User: The target is a DUF86 domain-containing protein from Actinomycetes.

Target sequence: MRRDPRTYLWDALRAVELLAEFSSGKTFADYEADAMLRSAVERQFEIVGEALNNLSKVSPYLAASMPDLPRVVASATS

Starting antibody Fv, numbered sequentially along each chain: VH: QVQLQQSGPELVRPGVSVKISCKGSGYTLTYQISHWVKQSHAESLEWIGVIIHGIRYANYNQKFKDKATMTVDISSSTAYLELARLTSEDSAIYYCARPSDPLTDLGYWGQGTLVTVSS VL: DIVMTQTPKFLLVSAGDKVTITCKASQSIDEFLTWYQQKPGQSPKLLIYYASTRYAGVPDRFTGSGYGTDFTFTISTVQAEDLAVYFCQQLESLPLTFGGGTKVEIK

The predicted pose of the binder on its target:
């Protein structure tokens, strides 16, 4: 089954929105103490990474235009 | 059918700022991506930057990062380009463009906004 | 920044002639090259993306080819309405960059 290239962008954007929501008002200590929060955040990171990797195969500039997304999300959770 | 309608021409004095709008129709607002392009003359196109509407992430050509500010109003599917401290070198036609299907091209272009900076 | 060197800058041709325009990238951009047509007083129009794929509604006389650094755009039998400036653009890496344009005039 061939996926519409736009789904990669959609998956990445949705995952980033969820990461921002999950990380709102949280510290690294909160992340370490809450296994449910940790699991949810880690899953969304996997989705973002997969989506950006797939996006880069059809639109390298667009995938590269979001280099701060992984760093922003990583700093909010690490 | 995607259509991009830009605001009208601007005639301004040096030193002021202008804000150009680009309203899109026919797209779901969350996933729109806007590019801005400067045309100084018939054979000179320069990419200013791209803004991703859903997360308001912007990436600027370094040449324009102190001149241009891109913003969006997601609810109205409108992208904005603000140009600061205008000089005669900023006189140009400014286009907005958005990717068509597939996402790797600039298939939709606004009609352009002429900015004239006169002393 | 990836420099796109577009040649020639100007062509004066007769209707029915073949037009060939070349873009060379300063480093590989794989197939991520797009060709635009800009008629006088109009916005750019997308003709070809992914180096060789015609956009919807673009006539068969417009073709593109290339991979890596060397790209060619061809109008097989130029028509009067093809009077325009043609641009290539690389979309592999930021900042996106355009070629310098080729003005095509029909005598």
């Amino acid at each position: 089954m061939r996926r519409d290239p736009r789904t990669y962008l959609w998956d990445a954007l949705r995952a980033v929105e969820l990461l921002a929501e999950f990380s709102s008002g949280k510290t690294f200590a909160d992340y370490e103490a809450d296994a449910m929060l940790r699991s949810a955040v880690e899953r969304q990171f996997e989705i973002v990474g997969e989506a950006l990797n797939n996006l880069s195969k059809v639109s390298p500039y667009l995938a590269a235009s979001m280099p701060d997304l992984p760093r922003v999300v990583a700093s909010a959770t690490s | 059918q995607v259509q991009l309608q830009q605001s009208g021409p601007e005639l301004v004095r040096p030193g002021v700022s202008v804000k150009i709008s680009c309203k899109g129709s026919g797209y779901t607002l969350t996933y729109q991506i806007s590019h801005w392009v400067k045309q100084s003359h018939a054979e000179s196109l320069e990419w200013i930057g791209v803004i991703i509407h859903g997360i308001r992430y912007a990436n600027y050509n370094q040449k324009f990062k102190d001149k241009a500010t891109m913003t969006v109003d997601i609810s109205s599917s409108t992208a904005y380009l603000e140009l600061a401290r205008l000089t005669s070198e900023d006189s140009a036609i400014y286009y907005c463009a958005r990717p068509s299907d597939p996402l790797t091209d600039l298939g939709y272009w606004g009609q352009g906004t002429l900015v004239t900076v006169s002393s | 920044d990836i420099v796109m060197t577009q040649t020639p800058k100007f062509l004066l041709v007769s209707a029915g002639d073949k037009v060939t325009i070349t873009c060379k990238a300063s480093q590989s951009i794989d197939e991520f090259l797009t060709w635009y047509q800009q008629k006088p007083g109009q916005s750019p129009k997308l003709l070809i993306y992914y180096a060789s794929t015609r956009y919807a509604g673009v006539p068969d006389r417009f073709t593109g080819s290339g991979y890596g650094t060397d790209f060619t755009f061809t109008i097989s039998t130029v028509q009067a309405e093809d009077l325009a400036v043609y641009f290539c653009q690389q979309l592999e890496s930021l900042p996106l960059t355009f070629g310098g344009g080729t003005k095509v005039e029909i005598k």

Advisor: All structures and binding outcomes here are computer predictions, not measurements.

User: What does light-chain L94Y do?

Advisor: It is predicted to weaken binding greatly. In the starting design, this CDR-L3 leucine rests against the target's Y61 and S65. With tyrosine, no reliable binding arrangement emerges, perhaps because the ring is too bulky. The starting design remains the incumbent.

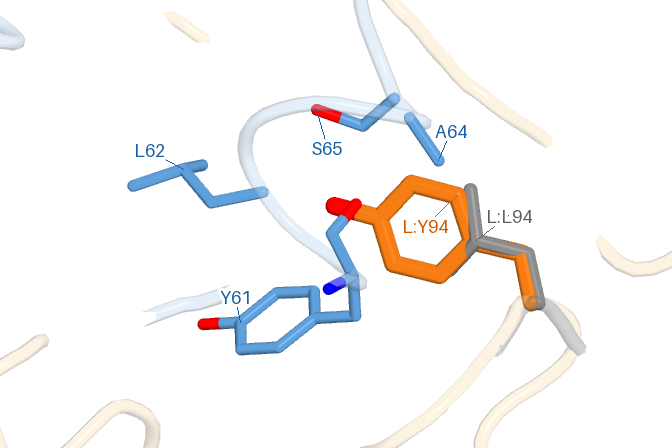
Light-chain L94Y overlaid on the earlier pose near target Y61, L62, A64 and S65, with the old side chain gray, the new one orange and target residues blue. Throughout, dashed lines are the polar contacts of just the one model drawn; the description keeps to bonds found in a majority of the models.

User: And light-chain F32P, in CDR-L1?

Advisor: Predicted affinity is much lower, so the incumbent stays. The phenylalanine covers the target's V58 and P60, whereas the proline candidate cannot be placed with confidence. Proline removes a broad hydrophobic face and may also distort the loop.

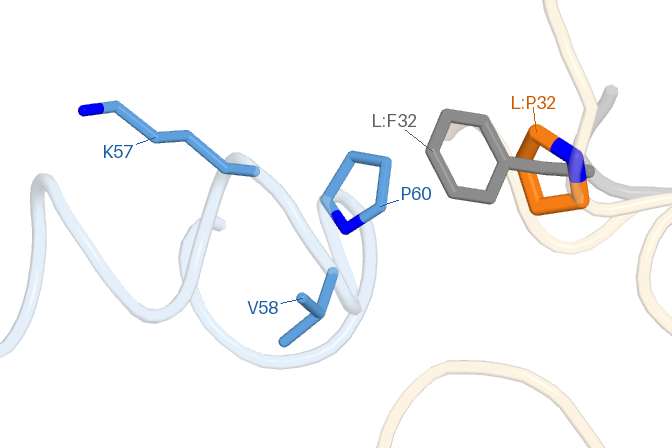
Light-chain F32P overlaid on the earlier pose, beside target K57, V58 and P60.

User: What about heavy-chain L103T, in CDR-H3?

Advisor: This is computed to be favorable and becomes the incumbent. Leucine contacts the target's P5, R6, L9 and L62, while threonine only grazes P5 and R6. However, heavy-chain T104 gains hydrogen bonds to target S59 and Y61, and the heavy-chain P99 backbone gains one to R6. The smaller residue may let the loop settle differently, outweighing the lost contacts, which include heavy-chain D101's salt bridge to R6.

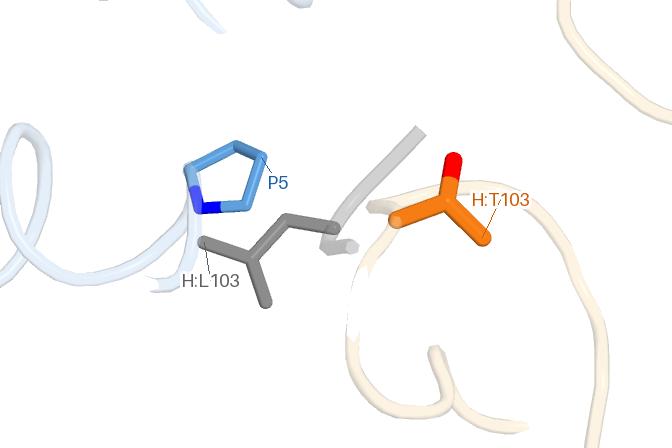
Heavy-chain L103T near target P5, with the earlier binder overlaid on the candidate's pose.

User: How does light-chain L91D fare?

Advisor: It is predicted to be severely damaging and is dropped. This CDR-L3 leucine lies against the target's Y61, and aspartate leaves no dependable pose. A charge is probably a poor replacement for a nonpolar surface beside that ring.

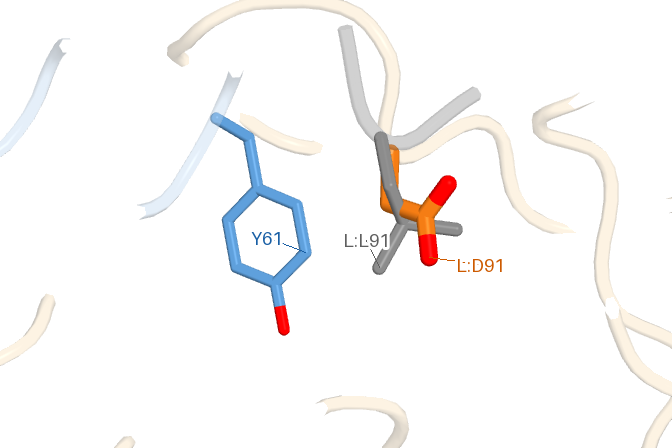
Light-chain L91D beside target Y61.

User: What happens with light-chain L94F?

Advisor: Predicted affinity falls far below the incumbent's. Leucine's contacts with target Y61 and S65 again give way to an uncertain pose. Since phenylalanine lacks tyrosine's hydroxyl, that group alone cannot explain the earlier result; ring shape may matter more.

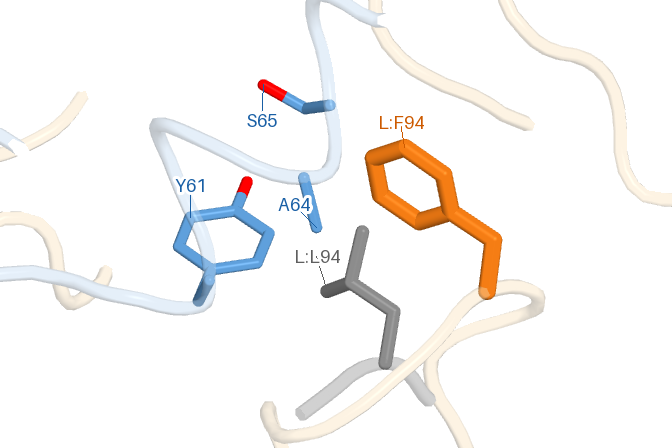
Light-chain L94F with target Y61, A64 and S65.

User: And heavy-chain T104N?

Advisor: It is predicted to be tolerated, with essentially no change, so the incumbent stays. This CDR-H3 threonine touches the target's P5, R6, S59 and L62, and hydrogen-bonds to S59 and, through its backbone, Y61. Asparagine holds no persistent contact. Those losses do not explain the unchanged outcome, and they caution against giving these bonds too much credit.

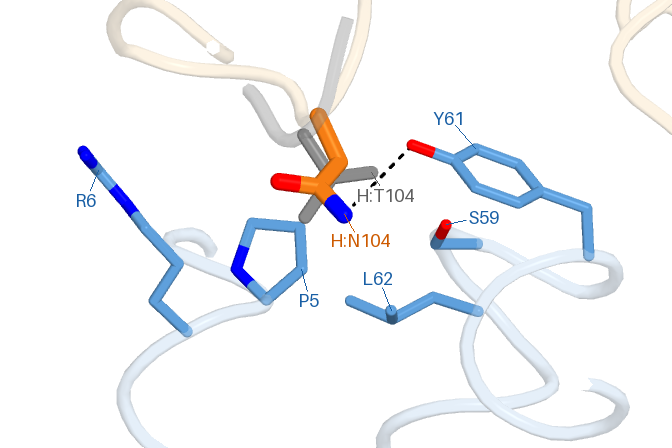
Heavy-chain T104N among target P5, R6, S59, Y61 and L62.

User: What does heavy-chain N59T do in CDR-H2?

Advisor: It is predicted to strengthen binding, and the incumbent now carries heavy-chain L103T+N59T. Asparagine only brushes the target's S65, whereas threonine hydrogen-bonds to its backbone. Elsewhere, heavy-chain I55 meets target P67, and light-chain E31 and Y50 engage target R2, although contacts with target L9 and S65 are shed. The short hydroxyl-bearing side chain may suit the distance to that backbone better.

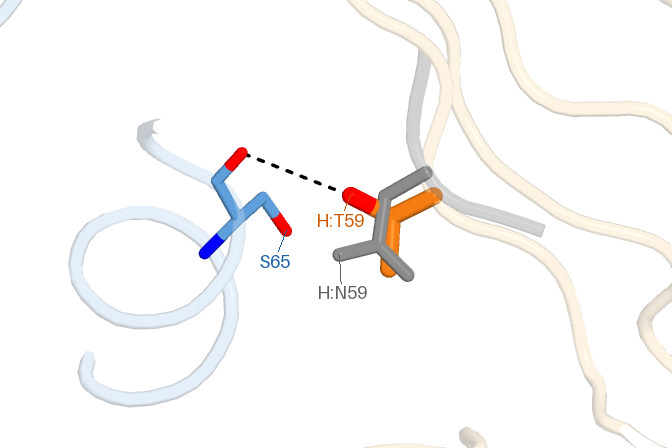
Heavy-chain N59T beside target S65.

User: How about light-chain L94I?

Advisor: This is computed to be highly unfavorable and is not kept. The incumbent's leucine touches target Y61 and A64, but isoleucine reaches only S65. Heavy-chain Y31 also loses its backbone hydrogen bond to target W10, and heavy-chain I55 leaves P67. An isomer faring this poorly, alongside both aromatics, suggests that the site depends on leucine's particular shape.

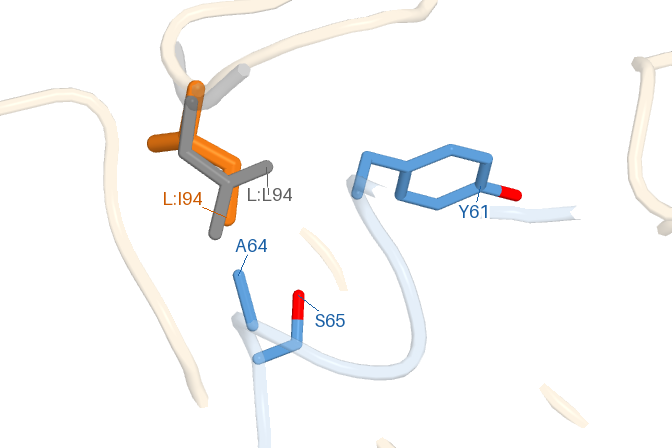
Light-chain L94I with target Y61, A64 and S65.

User: What about heavy-chain Y31F, in CDR-H1?

Advisor: Predicted affinity is lower, so tyrosine stays. It lies against the target's W10 and L13 and hydrogen-bonds to E17 and, through its backbone, W10. Phenylalanine touches L9 instead, and heavy-chain T104 loses its bond to target S59. The hydroxyl probably helps hold the ring in place along this helix.

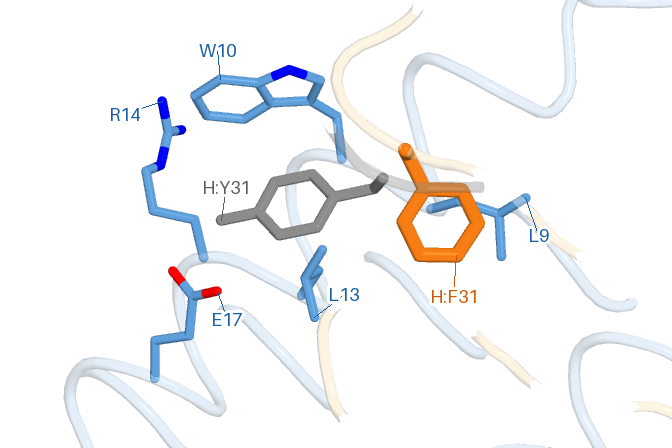
Heavy-chain Y31F near target L9, W10, L13, R14 and E17.

User: And heavy-chain D101L?

Advisor: The substitution is predicted to be damaging, leaving the incumbent in place. This CDR-H3 aspartate sits near the target's like-charged D4. Leucine removes that repulsion and contacts D4 and R6, but heavy-chain Y31 loses its backbone bond to target W10. A hydrophobic group may suit these charged neighbors poorly, though the contacts give no clear explanation.

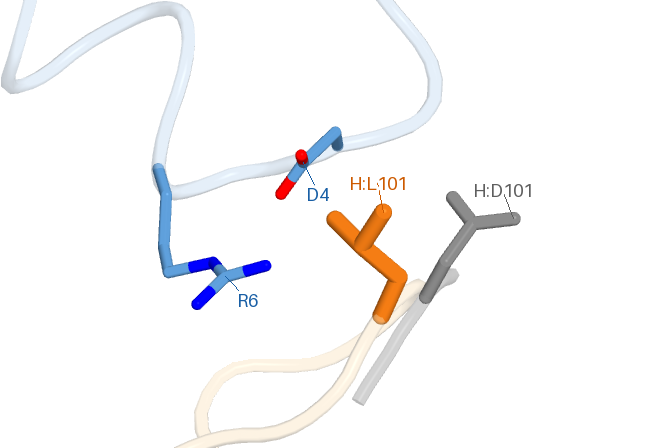
Heavy-chain D101L with target D4 and R6.

User: What comes of heavy-chain P99W?

Advisor: Predicted affinity is about the same, and the candidate is not adopted. The CDR-H3 proline touches target R6; tryptophan extends to L9 and L62 as well, and heavy-chain D101 comes against R6. There seems to be room for a large ring, but extra contact brings no computed advantage.

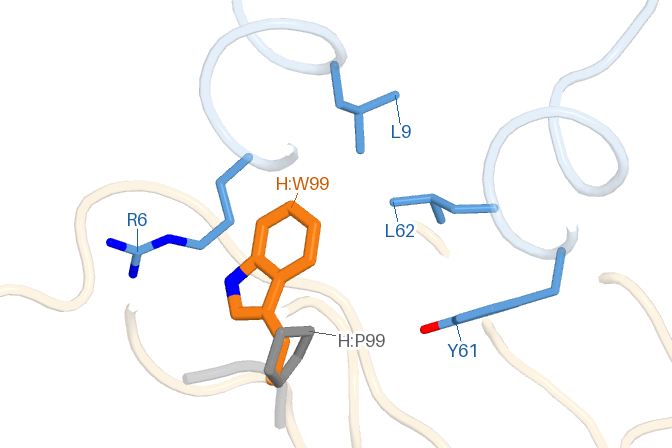
Heavy-chain P99W among target R6, L9, Y61 and L62.

User: How does light-chain E31A do?

Advisor: It is predicted to weaken binding sharply and is set aside. The CDR-L1 glutamate forms a salt bridge with the target's R2, while alanine makes no lasting contact. Light-chain Y50 also loses R2, and heavy-chain contacts with target W10 and P67 slip. The charge pair plausibly steadies more of the interface than its own corner.

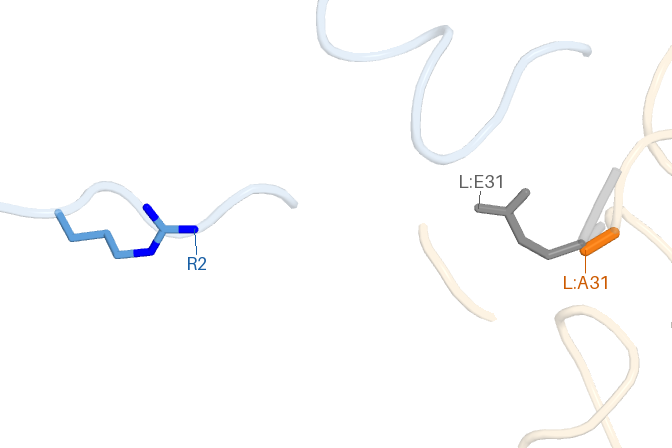
Light-chain E31A near target R2.

User: What about light-chain F32H?

Advisor: It is computed to be unfavorable, so phenylalanine stays. Histidine keeps the contact with target P60 but loses V58, and light-chain Y50 no longer hydrogen-bonds to the V58 backbone. Taken with the proline result, this suggests that the patch prefers a broad, nonpolar ring.

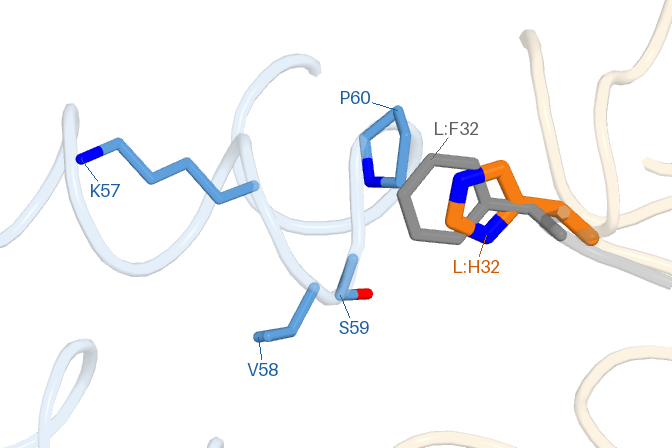
Light-chain F32H beside target K57, V58, S59 and P60.

User: And heavy-chain S100G, in CDR-H3?

Advisor: This is predicted to be advantageous and joins the incumbent. Serine has no stable target contact, whereas glycine's backbone hydrogen-bonds to target R6. Heavy-chain D101 gains contact with R6 too, heavy-chain Y31 with target R14, and heavy-chain I52 with target L13. Glycine's flexibility may let the loop turn its backbone toward the arginine.

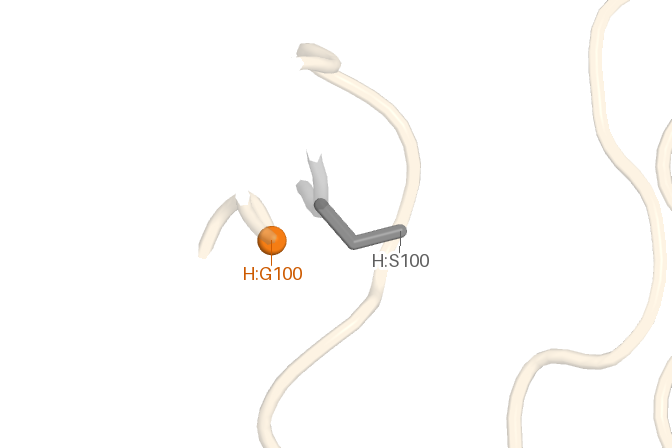
Heavy-chain S100G, with no target residue close enough to be drawn.

User: What does light-chain L91Q do?

Advisor: Predicted affinity is far lower, and the incumbent stands. Replacing the leucine that contacts target Y61 again leaves no convincing pose. Glutamine is neutral, so aspartate's charge is unlikely to be the whole story; the position appears to need hydrophobic contact.

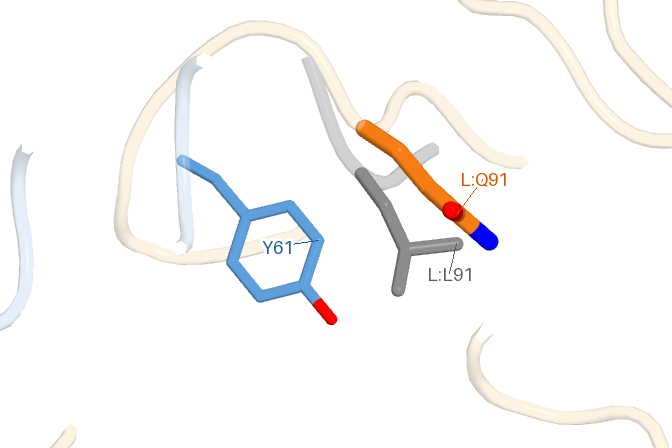
Light-chain L91Q beside target Y61.

User: Which design is best overall?

Advisor: It is heavy-chain L103T+N59T+S100G with the original light chain. Its predicted binding is much stronger than the starting design's, with moderate confidence in the modelled interface.

Its sequence: VH: QVQLQQSGPELVRPGVSVKISCKGSGYTLTYQISHWVKQSHAESLEWIGVIIHGIRYATYNQKFKDKATMTVDISSSTAYLELARLTSEDSAIYYCARPGDPTTDLGYWGQGTLVTVSS VL: DIVMTQTPKFLLVSAGDKVTITCKASQSIDEFLTWYQQKPGQSPKLLIYYASTRYAGVPDRFTGSGYGTDFTFTISTVQAEDLAVYFCQQLESLPLTFGGGTKVEIK

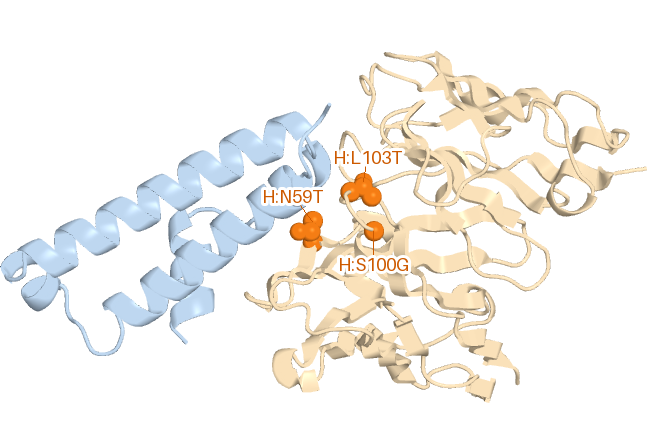
The final complex, with the target pale blue, the binder pale orange and side chains that differ from the start as orange spheres.

User: What does this target want from a binder?

Advisor: The predictions favor a closely fitted hydrophobic surround for the target's Y61, with leucines at light-chain 91 and 94. Light-chain L96 and a hydrogen bond from heavy-chain H35 complete it, though neither is varied here. They also favor light-chain F32 over target V58 and P60, acidic light-chain E31 opposite target R2, and heavy-chain Y31, with its hydroxyl, along target W10, L13 and E17.

Small residues are preferred at several heavy-chain sites: threonine at 59 for the target's S65 backbone, and glycine at 100 and threonine at 103 in the loop facing target R6. Heavy-chain D101 ultimately regains its salt bridge to that arginine, while heavy-chain 99 and 104 each tolerate the substitution tried.

The predictions argue against polar residues at light-chain 91, aromatics or isoleucine at light-chain 94, proline or histidine at light-chain 32, and phenylalanine at heavy-chain 31. They also discourage trading the acids at light-chain 31 and heavy-chain 101 for nonpolar side chains.